# Side-chain substitutions in a minibinder against a bacterial DUF6036 protein

The target was a bacterial DUF6036 domain-containing protein, possibly one domain of it.

Target sequence: MTRKPREILPLRAPLEAVHRHLERCEGDIIGGAAASILGKPRITADVDVMILLSVDDLPAFLEAAAQEGLEPRIPDALDFARRHRVLLLRHRESGINVDISLGILPFEQEAVERSQVHRIGSIELRLPTPEDFIIFKAVAHRPVDLEDIRAVIAKHPNLDRERIRGWVQAFAEVLEMPELWEDIAPLLEER

Starting binder: MSAYIVIFILRQLARALIEILERGPSEKAKRALEKVDQIYDEIEANPDDEEIHEELWQELKQIIL

Computed backbone of the complex, before any changes:
């Protein structure tokens, strides 16, 4: 039995509910739960999910989510998701927030398609590749995201560094934010 | 600039603003969310105009920064 990150055990129920629900479409777990598994375990309060689904399919997706105990946490959650591409749910039994983002960019679609299954004790999750996780965090560019990147680089010495560089530089150029690449480049080169 | 890049950023901002509003009333967060909705409305009205999308991105950067 492999050692499991203790920091995601409080999220077991919503993670299992999401995993069962994602059998209906392509998707994966992202954010803090993914960070804890791919890098250094850390406490995270929410479940973040990325799915590949048309906005037109959201009503059926939401109805199916209710069977797994996932319910809207705002008024008009469906209309909000059509506009903002995120379905804001809560796992009823645990009270834990579950944010389900619709993949928008070609990178996001590719990252979900490349995602991999992980078994963490009795929990089964689909996660981004380490490279794609780093790219997501580089674009988010908060202090916690840079620490997550550092931990993932340390744990995965054989990263496809050219993929990371290519996507992060493309985002940095389009967004006119050179710091997105400049702040992670030393971390990739030091190993 | 593709509309998808602006929508991608708007999604993250909208999530953050809702989280703030879930913790209590915030007139600043409410106005920011209204601005986010206005930017989305302009993208919907001009889905293929990349110059407008670039202008909207520059406005959004001022809100974030």
């Amino acid at each position: 039995m492999t050692r499991k990150p203790r920091e995601i055990l409080p999220l077991r129920a919503p993670l299992e509910a999401v995993h069962r629900h994602l059998e209906r479409c392509e998707g994966d777990i992202i954010g803090g739960a993914a960070a804890s598994i791919l890098g250094k375990p850390r406490i995270t309060a929410d479940v973040d999910v990325m799915i590949l689904l048309s906005v037109d399919d959201l009503p059926a997706f939401l109805e199916a989510a209710a069977q797994e105990g996932l319910e809207p946490r705002i008024p008009d959650a469906l209309d909000f998701a059509r506009r903002h591409r995120v379905l804001l749910l809560r796992h009823r039994e645990s009270g834990i927030n579950v944010d389900i983002s619709l993949g928008i960019l070609p990178f996001e679609q590719e990252a979900v398609e490349r995602s991999q299954v992980h078994r963490i004790g009795s929990i089964e999750l689909r996660l981004p590749t380490p490279e794609d996780f780093i790219i997501f965090k580089a674009v988010a560019h908060r202090p916690v995201d840079l620490e997550d990147i550092r931990a993932v680089i340390a744990k995965h010495p054989n990263l496809d560094r050219e993929r990371i560089r290519g996507w992060v530089q493309a985002f940095a150029e389009v967004l006119e934010m050179p710091e997105l690449w400049e702040d992670i480049a030393p971390l990739l080169e030091e190993r | 600039m593709s509309a998808y890049i602006v929508i991608f950023i708007l999604r993250q901002l909208a999530r953050a603003l809702i989280e703030i509003l879930e913790r209590g009333p915030s007139e600043k967060a409410k106005r920011a969310l209204e601005k986010v909705d206005q930017i989305y409305d302009e993208i919907e009205a001009n889905p293929d105009d990349e110059e407008i999308h670039e202008e909207l991105w520059q406005e959004l950067k001022q809100i974030i920064l």

Every structure and outcome here reflects a computational model's reading of the interface, and none was measured in a lab.

## 1. L33M

Binder L33, in helix 2, had no steady contact with the target. With methionine there, computed binding went up, and the mutant became the incumbent, the design to beat. M33 packed against target F80 and H84, probably because its longer, flexible side chain could reach those rings. Binder E44 also gained a salt bridge to target R83.

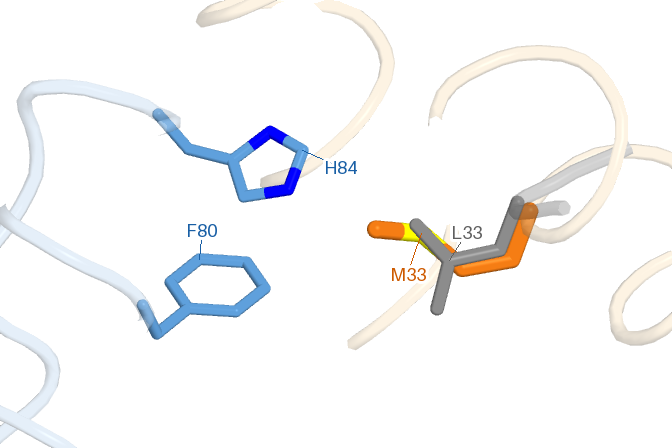
L33M beside target F80 and H84, with the old side chain gray, the new one orange and target residues blue. Only one of the repeated predictions is pictured each time, with dashes for its possible hydrogen bonds; some don't hold up in repeat predictions, and the text doesn't count them.

## 2. M1R, R15S, Y40Q, E54F

Binder M1 rested on target V174, and E54 sat near the like-charged target E176. R15 formed salt bridges with target D48 and D99 and touched V86, while Y40 lay against target R83 and H84, hydrogen-bonding to the R83 backbone.

This mutant was predicted to bind far more weakly and could not be placed reliably. Removing a positive charge from an acidic patch was a plausible cause, though no substitution was isolated.

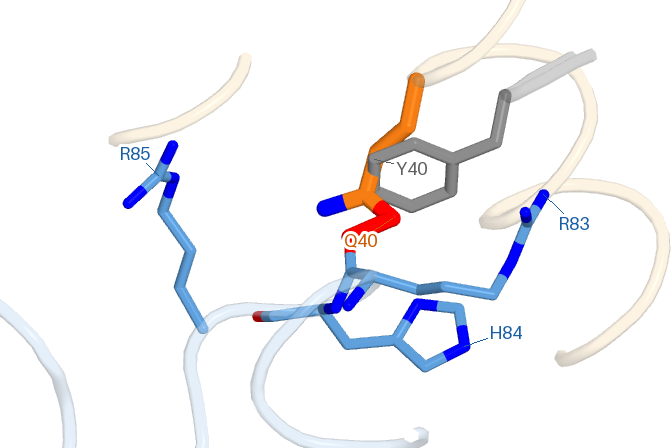
Y40Q with target R83, H84 and R85.

## 3. R11S, I18M, D37N, Y40L

Binder R11, in helix 1, lay against target H84, R85, V86, S101 and I104, with a hydrogen bond to the L102 backbone and a salt bridge to E108. Binder I18 touched target F80 and L88, while D37 and Y40 both engaged target R83 and H84.

Computed binding fell sharply. S11 made only a hydrogen bond to the target's H84 backbone, N37 lost the salt bridge to R83, and L40 merely packed on R83. M18 kept isoleucine's partners. Losing the arginine's network looked like the largest cost.

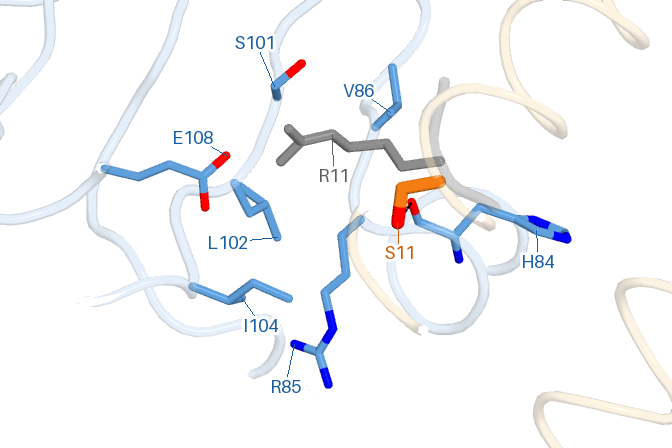
R11S among target H84, R85, V86, S101, L102, I104 and E108.

## 4. R11S, R15K, E44R, W57H

Binder R11 and R15 paired with target E108, D48 and D99, and E44 with target R83. W57, in helix 3, covered target L175 and M177 and hydrogen-bonded to the L175 backbone.

The mutant was much less likely to bind, by the model, and yielded no trustworthy complex. Besides shortening R11, it put a positive charge near target R83 and shrank a large aromatic ring, any of which could have hurt.

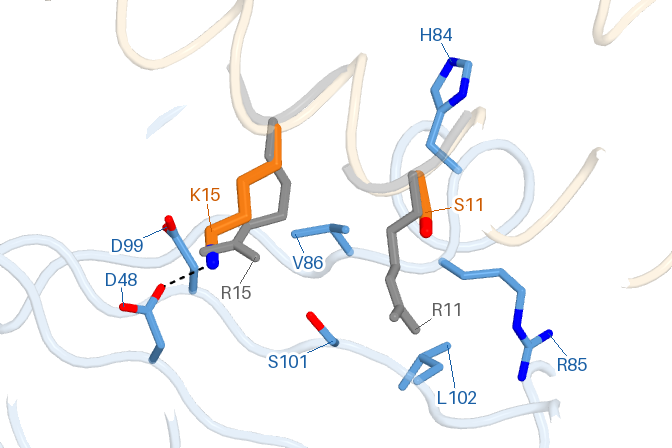
R11S and R15K with target D48, H84, R85, V86, D99, S101 and L102.

## 5. R15Q, Y40L

Binder R15 bridged target D48 and D99, and Y40 hydrogen-bonded to the target's R83 backbone. Replacing both was expected to reduce affinity greatly, and the binding mode became uncertain. Glutamine lacks the charge and leucine the hydroxyl, so either might have been responsible.

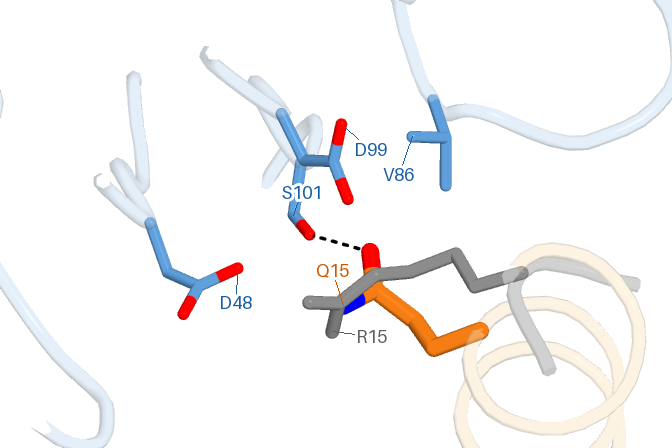
R15Q with target D48, V86, D99 and S101.

## 6. E44D

Binder E44, in helix 2, formed a salt bridge with target R83. Computed binding stayed about level, so the incumbent stood. D44 made the same bridge, suggesting that the long arginine could accommodate either acid.

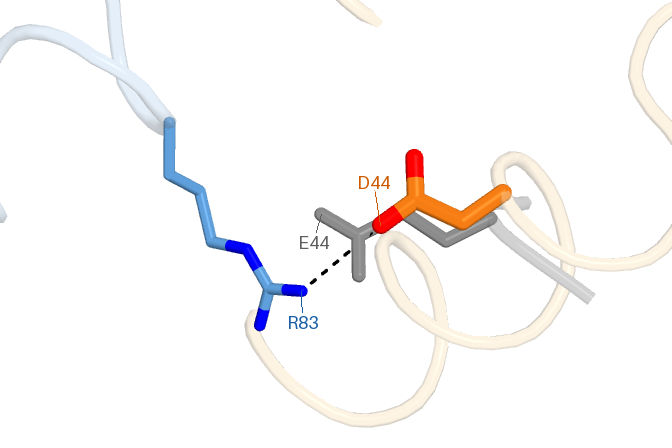
E44D beside target R83.

## 7. M1N, I7V, E19D, V36A

Binder M1 touched target V174, I7 grazed target R85 and I104, and V36 brushed target H84. E19 sat near the target's acidic D46 and D99.

The mutant was far inferior by the score, with no dependable placement. Such light contacts did not explain so large a drop. Smaller side chains may have loosened the binder's own packing.

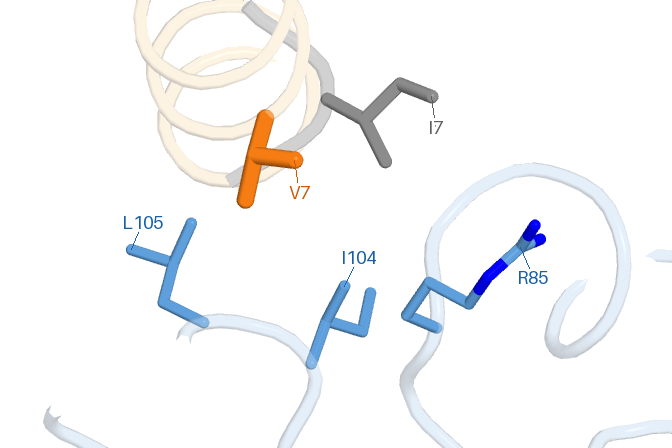
I7V near target R85, I104 and L105.

## 8. R15H, E22P, M33I, Y40V

Binder R15 paired with target D48 and D99, and E22 with target R73. M33 lay on target F80 and H84, and Y40 on R83 and H84.

Computed binding went far down, and the model settled on no clear arrangement. Histidine is mostly uncharged, proline disrupts helices, and β-branched residues suit them less well, so there were several suspects.

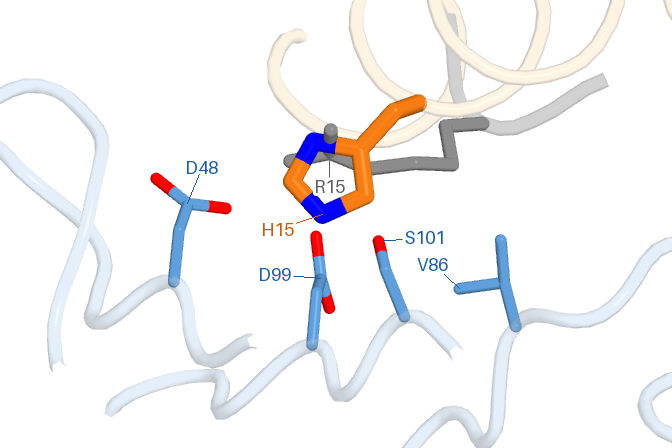
R15H with target D48, V86, D99 and S101.

## 9. Y40L

Here only binder Y40 changed, the ring lying against target R83 and H84 and hydrogen-bonding to the R83 backbone. The mutant was predicted to bind much more weakly and lacked a reliable pose. In this background the ring or its hydrogen bond apparently mattered, so Y40L could have sufficed to sink mutants 3 and 5.

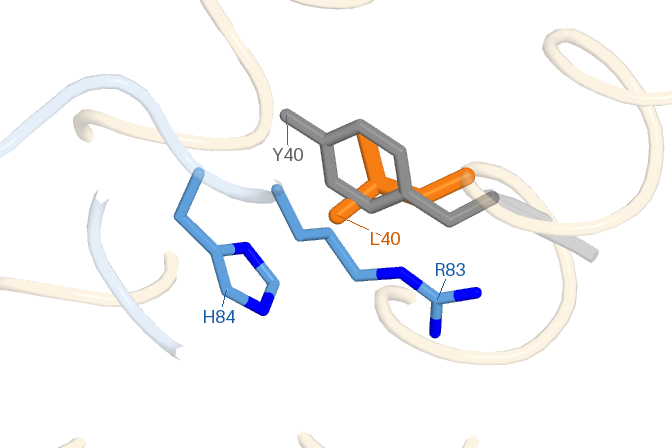
Y40L overlaid on the earlier design's pose, with target R83 and H84.

## 10. I9M, E19R

Both positions were in helix 1, where binder I9 touched target L175 and E19 faced the like charges of target D46 and D99. The pair was expected to enhance affinity, and this mutant became the incumbent.

M9 stayed on target L175, and binder I5 now reached it too. R19 had no steady partner in this model. Relief of charge repulsion was a likely contributor, but improved packing could not be excluded.

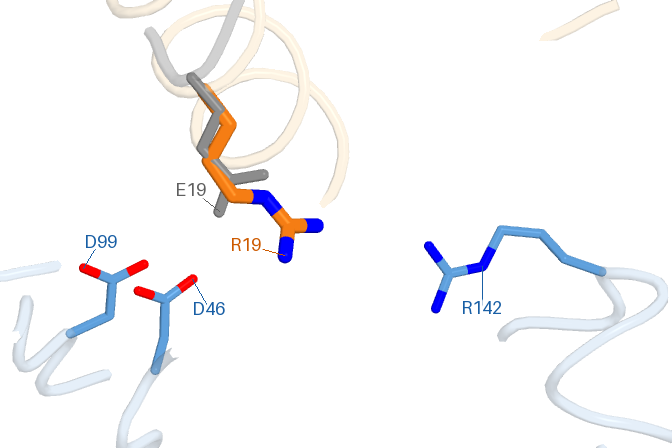
E19R near target D46, D99 and R142.

## 11. F8M, E22G

Binder F8 nestled against target L105, E108 and V139, and E22 formed a salt bridge with target R73. By the model, the mutant was far less likely to bind, and its position was unresolved. Methionine may have filled the ring's space poorly, while glycine removed a charge and probably weakened helix 1.

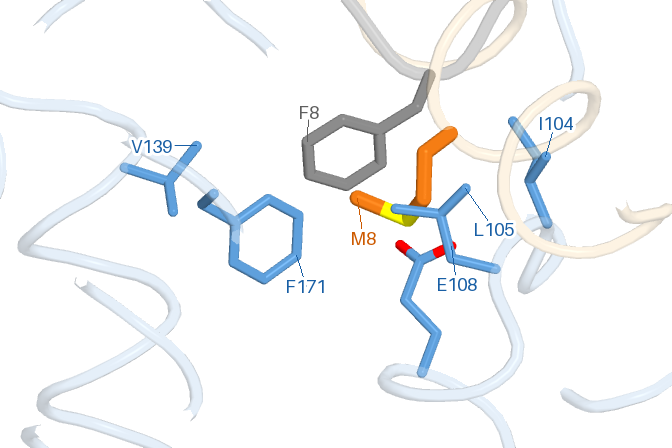
F8M overlaid on the earlier design's pose, with target I104, L105, E108, V139 and F171.

## 12. E22H, M33F

Binder E22 paired with target R73, and M33 touched target F80. Computed binding went down, and the incumbent stayed.

F33 contacted target F80 and H84, but H22 left R73 and only grazed N97. Binder R15 also lost its bridge to target D99. The lost charge pairs probably outweighed any benefit from the ring.

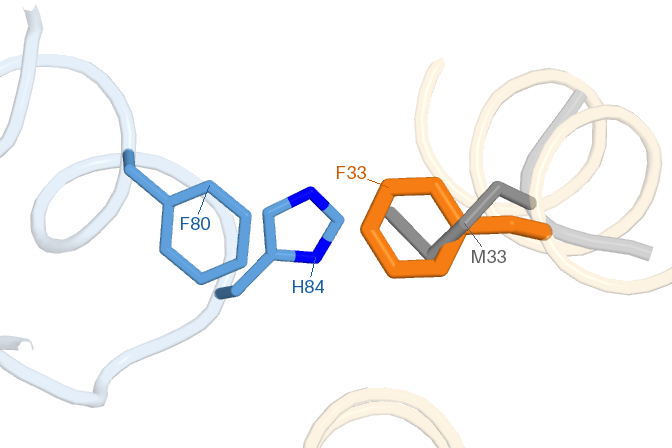
M33F beside target F80 and H84.

## 13. R15K, I18M, V36I, Y40L

Binder R15 bridged target D48 and D99, and I18 packed against target F80 and L88. V36 brushed target H84, and Y40 held the R83 backbone. This mutant was predicted to bind more tightly and became the incumbent.

K15 kept target D48 and V86, giving up the D99 bridge but hydrogen-bonding to S101. M18 and I36 retained their predecessors' contacts, and L40 packed on target R83 and H84. Binder E22 gained a hydrogen bond to target N97, while E44 lost its bridge to R83.

Y40L had been very costly alone, so its effect evidently depended on context. The accompanying substitutions, or the earlier I9M and E19R, may have compensated. The contacts did not show which.

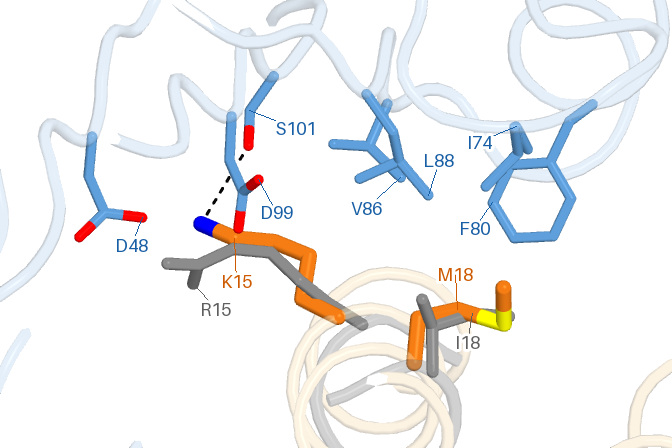
R15K and I18M with target D48, I74, F80, V86, L88, D99 and S101.

## 14. Q58K

Binder Q58, in helix 3, hydrogen-bonded to target E176. The mutant was about equal by the score and was not kept. Despite its complementary charge, K58 hardly reached E176, while binder K61 gained contacts with target M177 and the L175 backbone. These changes may have offset each other.

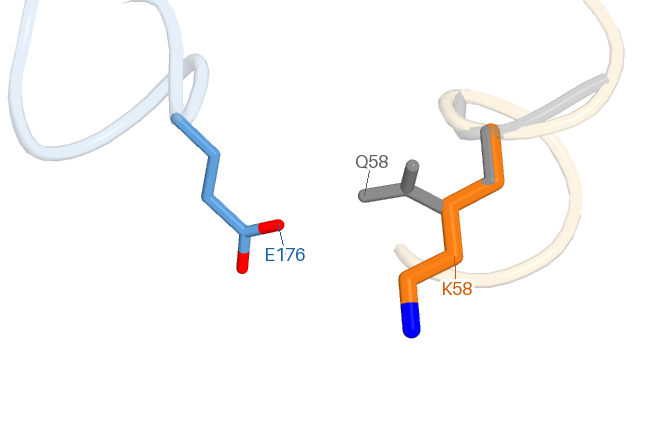
Q58K beside target E176.

## 15. F8Q, Q58L

Binder F8 lay against target L105, E108 and V139, and Q58 bonded to target E176. The substitutions were expected to reduce affinity severely, and no convincing complex emerged. Since position 58 had tolerated losing its hydrogen bond, a polar glutamine in F8's largely hydrophobic site was the likelier cause.

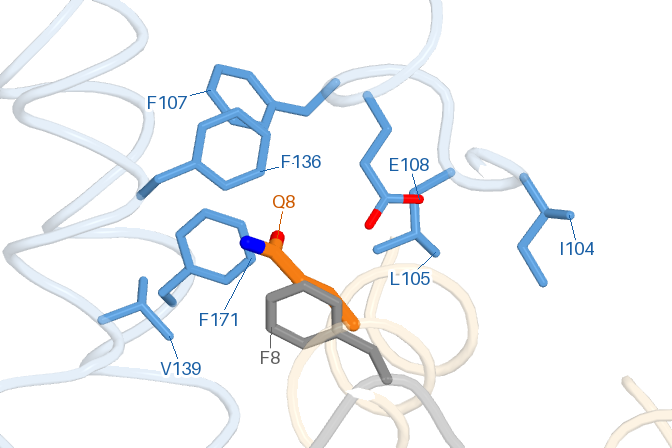
F8Q among target I104, L105, F107, E108, F136, V139 and F171.

## 16. M1I, I7D, E22R, D41F

Binder M1 and I7 only skimmed the target, at V174 and at R85 and I104 respectively. E22 engaged target R73 and N97, and D41 paired with target R83.

Computed binding dropped steeply, leaving the pose undetermined. Both acids that had met target arginines were gone, and R22 would presumably have repelled R73.

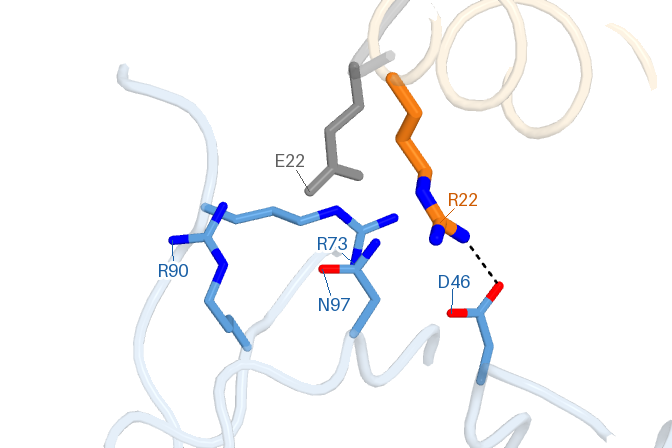
E22R with target D46, R73, R90 and N97.

## 17. R11S, D37N

Binder R11 reached target E108 and the L102 backbone while packing along R85, V86, S101 and I104. D37 formed a salt bridge with target R83 and hydrogen bonds to R83 and H84.

The mutant was predicted to bind far more weakly and was discarded. S11 again reached only the target's H84 backbone, and N37 kept the hydrogen bonds but not the salt bridge. Serine's short reach was probably the main problem, although R11S was never tested alone.

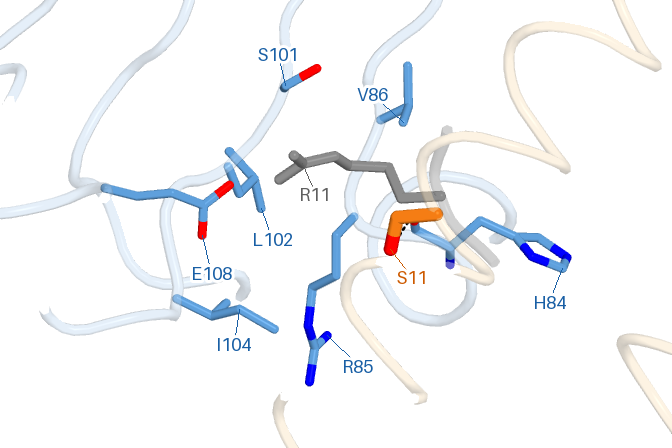
R11S with target H84, R85, V86, S101, L102, I104 and E108.

## The best design

Mutant 13 was the best overall, carrying I9M, R15K, I18M, E19R, L33M, V36I and Y40L. It was far superior to the start by the score, with a confidently predicted interface. In its final model, binder R19 formed salt bridges with target D46, D48 and D99.

Final binder: MSAYIVIFMLRQLAKALMRILERGPSEKAKRAMEKIDQILDEIEANPDDEEIHEELWQELKQIIL

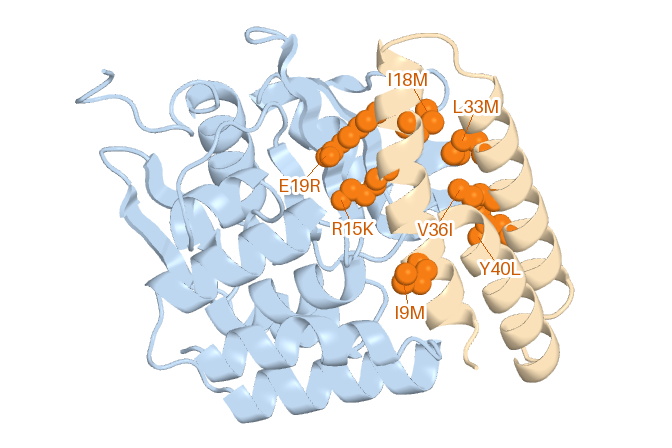
The final complex, with the target pale blue, the binder pale orange and side chains that differ from the start as orange spheres.

## What this target wants

The predictions favored an interface centered on helix 1, though most of the evidence came from combined substitutions. The binder had an aromatic ring at 8 against target L105 and V139, and arginine at 11 reaching target E108 and the L102 backbone. Positive residues at 15 and 19 suited the target's D46, D48 and D99 patch, and glutamate at 22 suited target R73.

Hydrophobic side chains at binder positions 5, 9 and 57 covered target L175, while those at 18 and 33 met target F80. Methionine at 33 was the only improvement shown in isolation. In helix 2, acids at 37 and 41 paired with target R83, and position 40 packed alongside, accepting leucine only in the right background.

The predictions argued against shortening R11, replacing F8, removing the charge at 15, stripping the acids facing target R73 and R83, and putting proline or glycine at 22. Conservative or charge-complementary swaps at binder positions 44 and 58 made little computed difference.